# Designing an antibody Fv against a DUF7662 domain

The target is a bacterial DUF7662 domain-containing protein.

Target sequence: MTSGGRLQERRSLKYIRLAAYLAKQPSDVTRLSMSFPEFEAILGETLPENARFPSWWRNDPRKMHSRAWLTAGWETEGMVGEGERVDFVRRSDGDI

Starting Fv: VH: EVKLLESGPGLVAPSESLSITCTISGFSLTSYGVSWIRQPPGKGLEWLGVIYSRGKTSFNSLFKSRLSITRDNSKSQVFLEMDSLQTDDTAMYYCAKNQGRLQLSYWGQGTSVTVSS VL: EIVMTQSPKFMSTSIGDRVNITCKATQNVDFLLTWYQQKPGQSPQALIFLIIVRYTGVPARFTGSGSGTDFTLTINNVKSEDLADYFCLQTEQLPLTFGSGTKLEIK

Folding the sequences together gives this model.
């Protein structure tokens, strides 16, 4: 199913799907809350085990998943409640 | 509907300054920035600079010493000023909505600037 | 700065053909790659962003692929209205840089 090149392509594709979903939100939508199942439906696969930890949801442009929402103009506000929901807020534009 | 429209002088004498106004509708300058791009005749596209929604600017270093980008949010206008024009600054000049790092998704129709004596 | 090199510079094709236009970056640009179409006498129009995502209203015969430094725009079943110049754009870092361009002509 996967080779080195195809594995890399699959990693890019799921984060492209996330970035596209967030970028296509209507401009008047400035806040989102997503459950893990909603997130997984967008990605097309289950979240990694590390997503259970708050640090995975930090706004860190060195991490591919974080770059996806940051590039789309959104930031997380972190995990909510007992975990498994994440709040996002829209940035005005994608300052570098 | 997002629209951008450039308005400029058309003809500029060498060594003079260029001023172009980009009038926008369908989005707020406090929400999205605007980039400036030019295209010399028969050539590729050159990114000049951007003004972000928060008012910060960034410029292509090739043009930085000659460029200024400002705006008037209440009039939905962005202004490009370029000093010391020479004949190789002849180009079509565009403004475009800066949608973060995703793309320049909406472009104006452009305004032609010819630098000639 | 990141240099974007397109090939071919010029291509002549027939209606119904499949066309591939490539764009290569000197550095990794992740998924921050957009394709534009510029028809004669018009401003650029966005076709595909994030490598693969078609802009609203773009026909399905336009597809994008690639990753990192190597990207391809594919036009399936070329139509006469596809006569245009095509450009890629990287937005990973400033300055934003466009590809060198590909002129597509229809025989």

All structures and binding effects here are model predictions, and experiments might show something different.

## The light chain and the target helices

Step 1 makes H:Q103F + L:I52L, and predicted affinity is higher. (H: and L: mark the heavy and light chains, each numbered sequentially; target residues have no prefix.) L:L52 touches L13, where the isoleucine touched I16, while H:103 has no lasting contact before or after. Elsewhere, H:Y32 reaches S27 and H:Q99 hydrogen-bonds to the A23 backbone, though H:R54 loses a salt bridge to D95. Neither substitution can be credited alone, and both enter the incumbent, the best design so far.

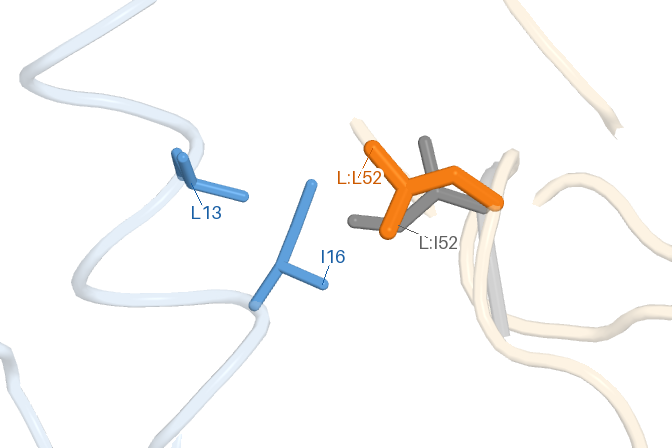
L:I52L beside L13 and I16, with the old side chain gray, the new one orange and target residues blue. Here and below, any dashes link polar atoms that lie close in one sampled model; the text counts only contacts that most of the models share.

Step 2, L:D30N + L:L32R, is expected to reduce affinity sharply. In the incumbent's CDR-L1, L:D30 forms a salt bridge with R67 and L:L32 rests against T71. The model cannot place the variant reliably, so its contacts are unknown. Removing an acid and adding a positive charge near R67 is a plausible cause, and the pair is dropped.

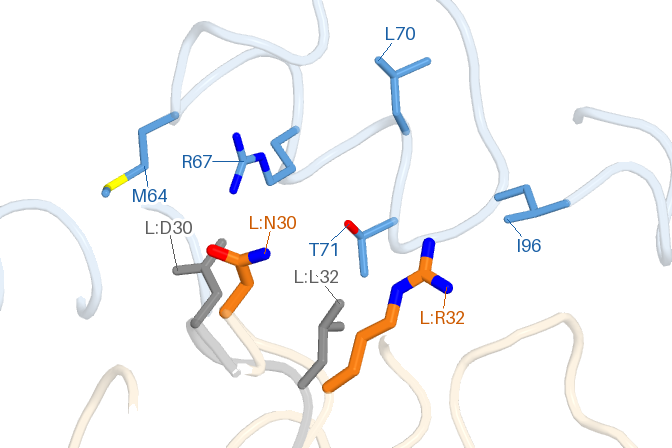
L:D30N + L:L32R near M64, R67 and T71.

## CDR-H2 and the target's C-terminal loop

In step 3, H:S53D is computed to be favorable. The serine hydrogen-bonded to D93 and touched S92. The aspartate bonds to the S92 side chain and the backbone of S92 and D93, and the H:S31 backbone gains a bond to R90. A carboxylate is a good acceptor for backbone NH groups, which may explain why it suits this loop despite the acidic D93. It is kept.

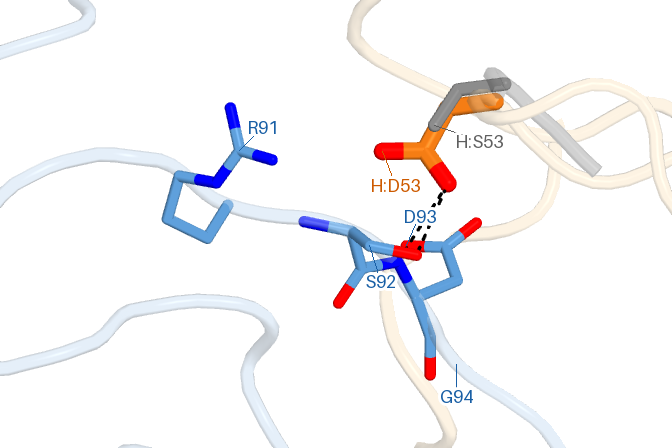
H:S53D beside R91, S92, D93 and G94.

Step 4 combines H:S31D + H:D53N + L:F31V, and the design is more likely to bind, by the model. H:31 retains its backbone bond to R90. H:N53 exchanges the aspartate's bonds for one to the R91 backbone and lies against D93, where a neutral amide may be more comfortable than an acid. The smaller L:V31 touches Y15 as well as I16. All three carry forward, their separate contributions unresolved.

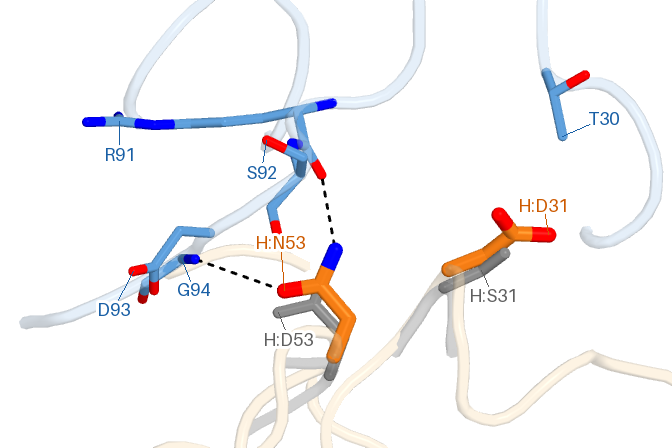
H:S31D and H:D53N near T30, R91, S92 and D93.

With H:Y52F + H:S105D in step 5, predicted affinity is higher. Without its hydroxyl, the H:52 ring contacts D93 instead of D95. H:105 in CDR-H3 makes no persistent contact in either form. Around them, H:Y32 and H:Q99 gain hydrogen bonds to R90, and H:R54 forms a salt bridge with E75. This polar network may account for the gain, although either substitution could be behind it. The pair joins the incumbent.

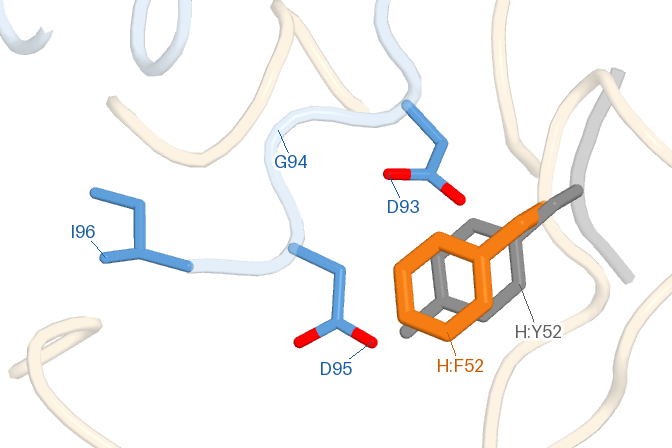
H:Y52F alongside D93, G94, D95 and I96.

## The base and center of CDR-H3

Step 6 tries H:K97T, which is computed to be strongly unfavorable. The lysine hydrogen-bonds to S27, and the shorter threonine loses touch with the target. The binder shifts, picking up contacts to S92 and E9 but losing those of H:Y32 with R90 and H:R54 with E75. The lysine's reach seems to help set the whole pose, and it stays.

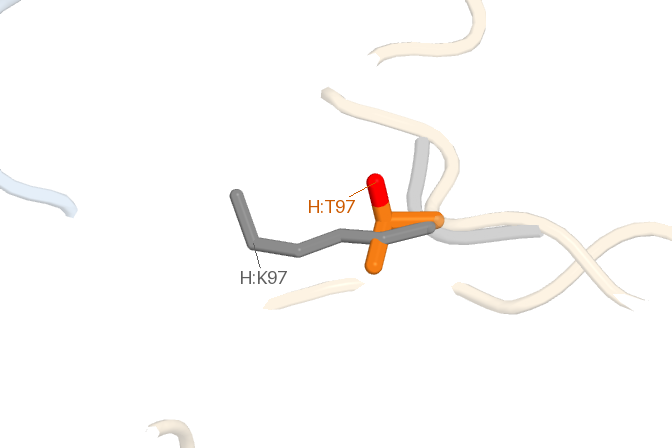
H:K97T, with the old binder overlaid on the new pose and no target residue close enough to draw.

H:G100Y, in step 7, makes the design far less likely to bind, by the model. The glycine sits just within reach of T71, A72, G73, R90 and D93. Tyrosine presses against A72, G73 and G94, but H:F52 and H:N53 lose D93, and the E75 salt bridge breaks. The ring probably crowds a tight space at its neighbors' expense, so glycine remains.

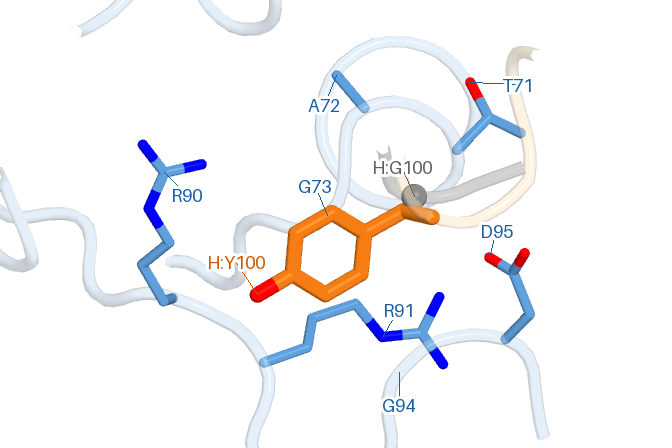
H:G100Y among T71, A72, G73, R90 and G94.

## Charges across the interface

For step 8, H:N53R + L:V53D + L:E92D, predicted affinity is much lower. H:R53 still touches D93 and adds bonds to the R91 and S92 backbone, but H:R54 no longer lies against R91. L:D53 puts a charge against nonpolar A20, where valine sat. L:D92, one carbon shorter than the glutamate, loses the salt bridge to R67. Any of these could be costly, and none is kept.

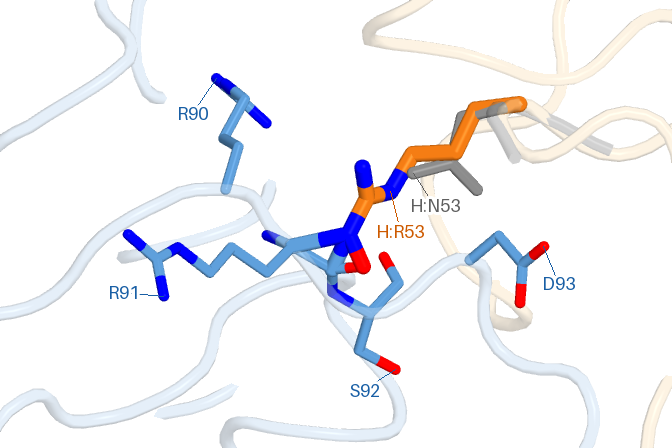
H:N53R next to R90, R91, S92 and D93.

Step 9 tests H:R54N alone, and it is expected to reduce affinity. The arginine pairs with E75, lies along R91 and bonds to its backbone. Asparagine contacts only S92, through a hydrogen bond and packing, and H:Q99 loses its bond to R90. A short, neutral side chain apparently cannot replace the arginine's reach and charge. The incumbent stands.

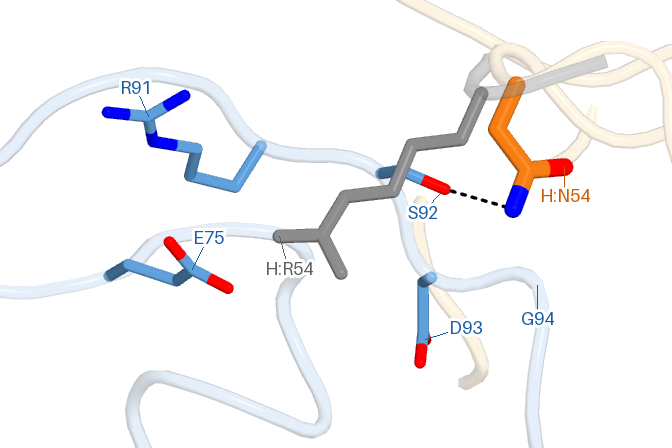
H:R54N with E75, R91, S92 and D93.

In step 10, H:R54Y + H:R101T is computed to be highly unfavorable. H:Y54 settles against D93 and D95, abandoning E75 and R91. H:T101 preserves the backbone-to-backbone bond with T71 but lacks the arginine's packing against T71 and G94. The H:K97 bond to S27 also disappears. Step 9 makes H:54 a likely contributor, though H:101 may share the cost, and both are rejected.

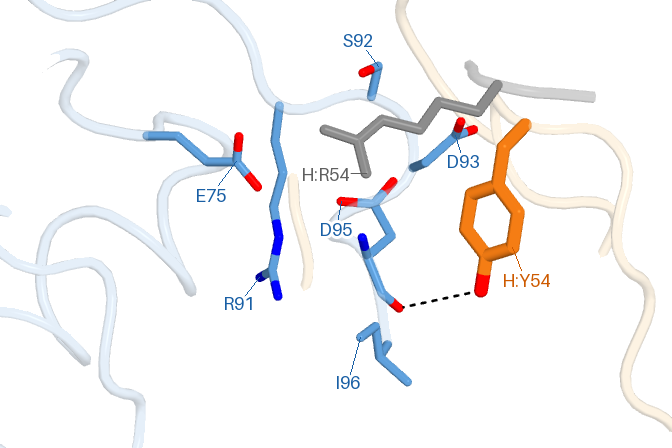
H:R54Y near E75, R91, D93 and D95.

Step 11 introduces H:Q99R, and predicted affinity is far lower. The glutamine links two parts of the target, bonding to the A23 backbone and to R90. Arginine bonds to the backbone of A23 and Q25 but brings its positive charge close to R90. The pose moves, and H:R54 loses its bonds to E75 and R91. Repulsion is a reasonable explanation, and the neutral glutamine stays.

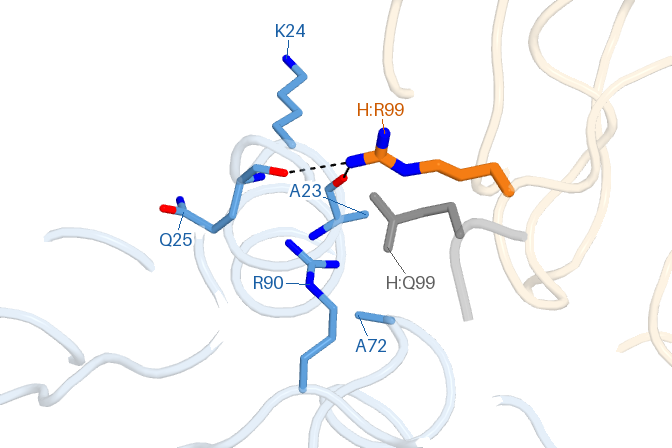
H:Q99R among A23, K24, Q25 and R90.

## Side-chain size in the CDR loops

Step 12, H:N53G + H:R101L + L:D30G, leaves the design less likely to bind, by the model. H:G53 gives up D93 and only grazes S92, while L:G30 forfeits the salt bridge to R67. H:L101 keeps the backbone bond and packing with T71, touching I96 in place of G94. H:Q99 also loses its bonds to A23 and R90. The two missing side chains may explain the decline, but the leucine cannot be judged separately. The set is discarded.

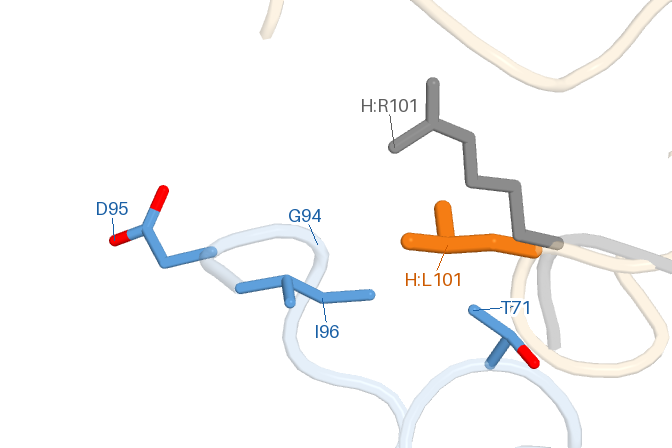
H:R101L beside T71, G94, D95 and I96.

Step 13 makes H:D31Q + H:R54K + H:G100A, which is expected to reduce affinity greatly. H:Q31 loses the backbone bond to R90 and just brushes S27 and S92. H:K54 remains positive, yet touches D93 instead of E75 and R91. H:A100 puts a methyl group against A72, in the space where tyrosine fared poorly. The result hints that charge alone is insufficient at H:54, though the causes are entangled. The incumbent is unchanged.

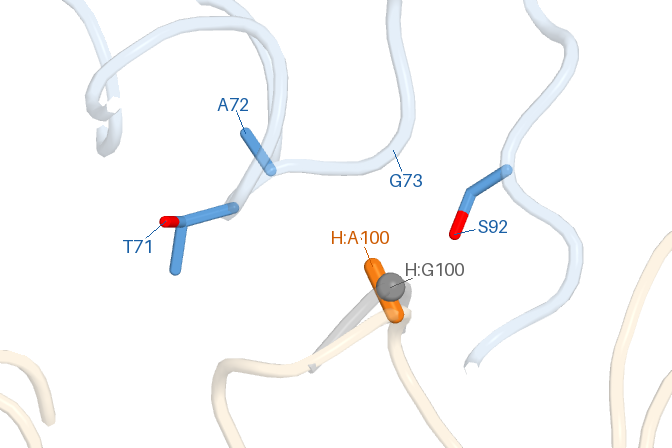
H:G100A near T71, A72, G73 and S92.

With H:L102I + L:V31W in step 14, predicted affinity is about the same. H:I102 meets A19, T71 and A72 just as leucine did. L:W31 keeps I16 and trades Y15 for A19 and A68, while L:F49 loses A23 and H:R54 loses its packing against R91. This helical surface seems to tolerate different hydrophobic shapes, unless opposing effects cancel. The pair is not adopted.

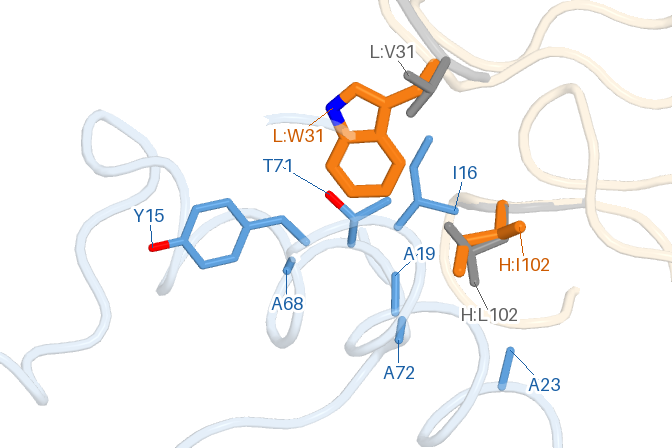
H:L102I + L:V31W against Y15, I16, A19, A68, T71 and A72.

## Polar positions along the target surface

Step 15, H:R54Y + L:V53E, is computed to be very unfavorable. Tyrosine again leaves E75 and R91, this time for D93, G94 and D95. L:E53 keeps the valine's contact with A20, adds I16 and forms a salt bridge with K24, while H:L102 loses A19. The new ion pair may be too little to offset the missing arginine, or the acid may itself be a liability. Neither is retained.

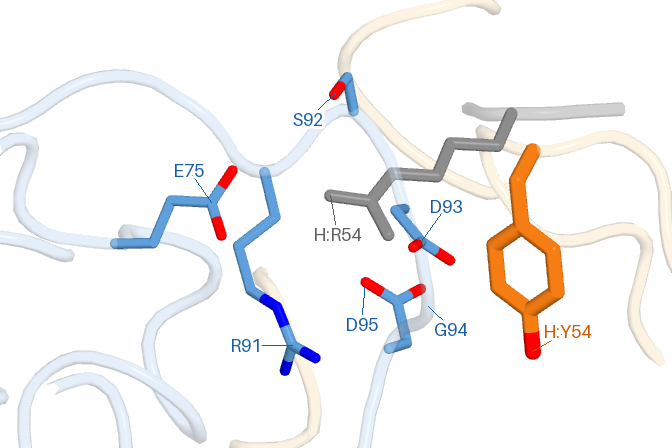
H:R54Y alongside E75, R91, D93, G94 and D95.

Step 16 is the reversion H:D31S, and predicted affinity is essentially unchanged. Both residues bond to R90 through their backbone, and serine also rests against it. The acid therefore seems dispensable, suggesting that the gain in step 4 came from the other substitutions. The incumbent keeps H:D31.

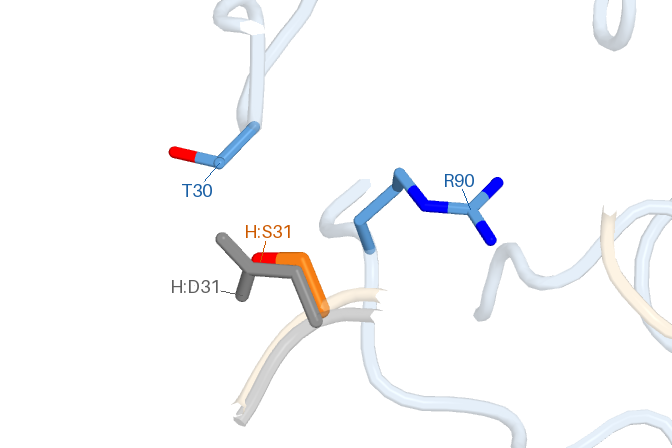
H:D31S near T30 and R90.

Step 17 tries H:N53S, and the design is less likely to bind, by the model. Asparagine sits against D93, whereas serine only skims R91 and D93. Next door, H:R54 loses its hold on R91. Together with step 3, this suggests that a side chain the size of aspartate or asparagine fits the loop better than serine. H:N53 stays.

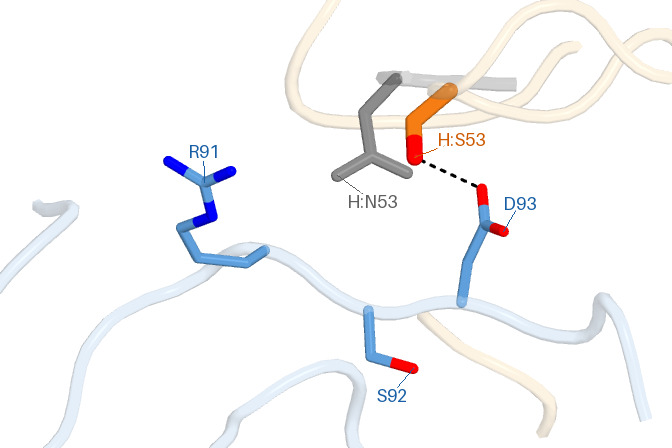
H:N53S beside R91, S92 and D93.

## What the target wants

The best design overall comes from step 5 and carries H:S31D + H:Y52F + H:S53N + H:Q103F + H:S105D + L:F31V + L:I52L. Its predicted affinity is much higher than the starting design's, and the model is confident about its interface.

Final Fv: VH: EVKLLESGPGLVAPSESLSITCTISGFSLTDYGVSWIRQPPGKGLEWLGVIFNRGKTSFNSLFKSRLSITRDNSKSQVFLEMDSLQTDDTAMYYCAKNQGRLFLDYWGQGTSVTVSS VL: EIVMTQSPKFMSTSIGDRVNITCKATQNVDVLLTWYQQKPGQSPQALIFLILVRYTGVPARFTGSGSGTDFTLTINNVKSEDLADYFCLQTEQLPLTFGSGTKLEIK

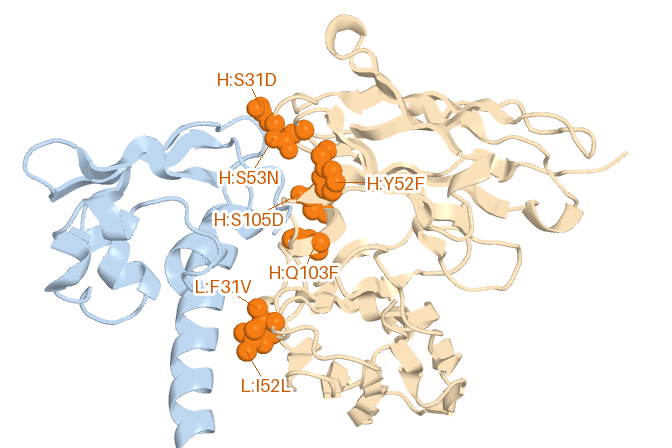
The whole final complex, with the target pale blue, the binder pale orange and side chains that differ from the start as orange spheres.

The predictions favor a polar heavy-chain network around S27, E75 and the stretch from R90 to D95. It relies on a long lysine at H:97 for S27, a neutral glutamine at H:99 between A23 and R90, and arginine at H:54 for E75 and R91. H:Y32 also bonds to R90, H:F52 and the mid-sized H:N53 cover D93, and H:K56 pairs with D95. H:31 and H:R101 contribute backbone bonds, and either serine or aspartate serves at H:31.

On the helices, the favored design is mostly hydrophobic. L:V31, L:F49, L:L50, L:L52 and L:V53 cover the face from Y15 to K24, and H:L102 meets A19, T71 and A72, with some apparent freedom of shape at L:31 and H:102. The acids L:D30 and L:E92 pair with R67. Designs that lost either bridge, or placed an acid at L:53, were computed to be worse, though always alongside other substitutions.

The predictions argue most directly against bulk at H:100, positive charge at H:99, and shortening H:K97, H:N53 or H:R54. A new local contact is a poor trade when it disturbs the network around R90 and E75.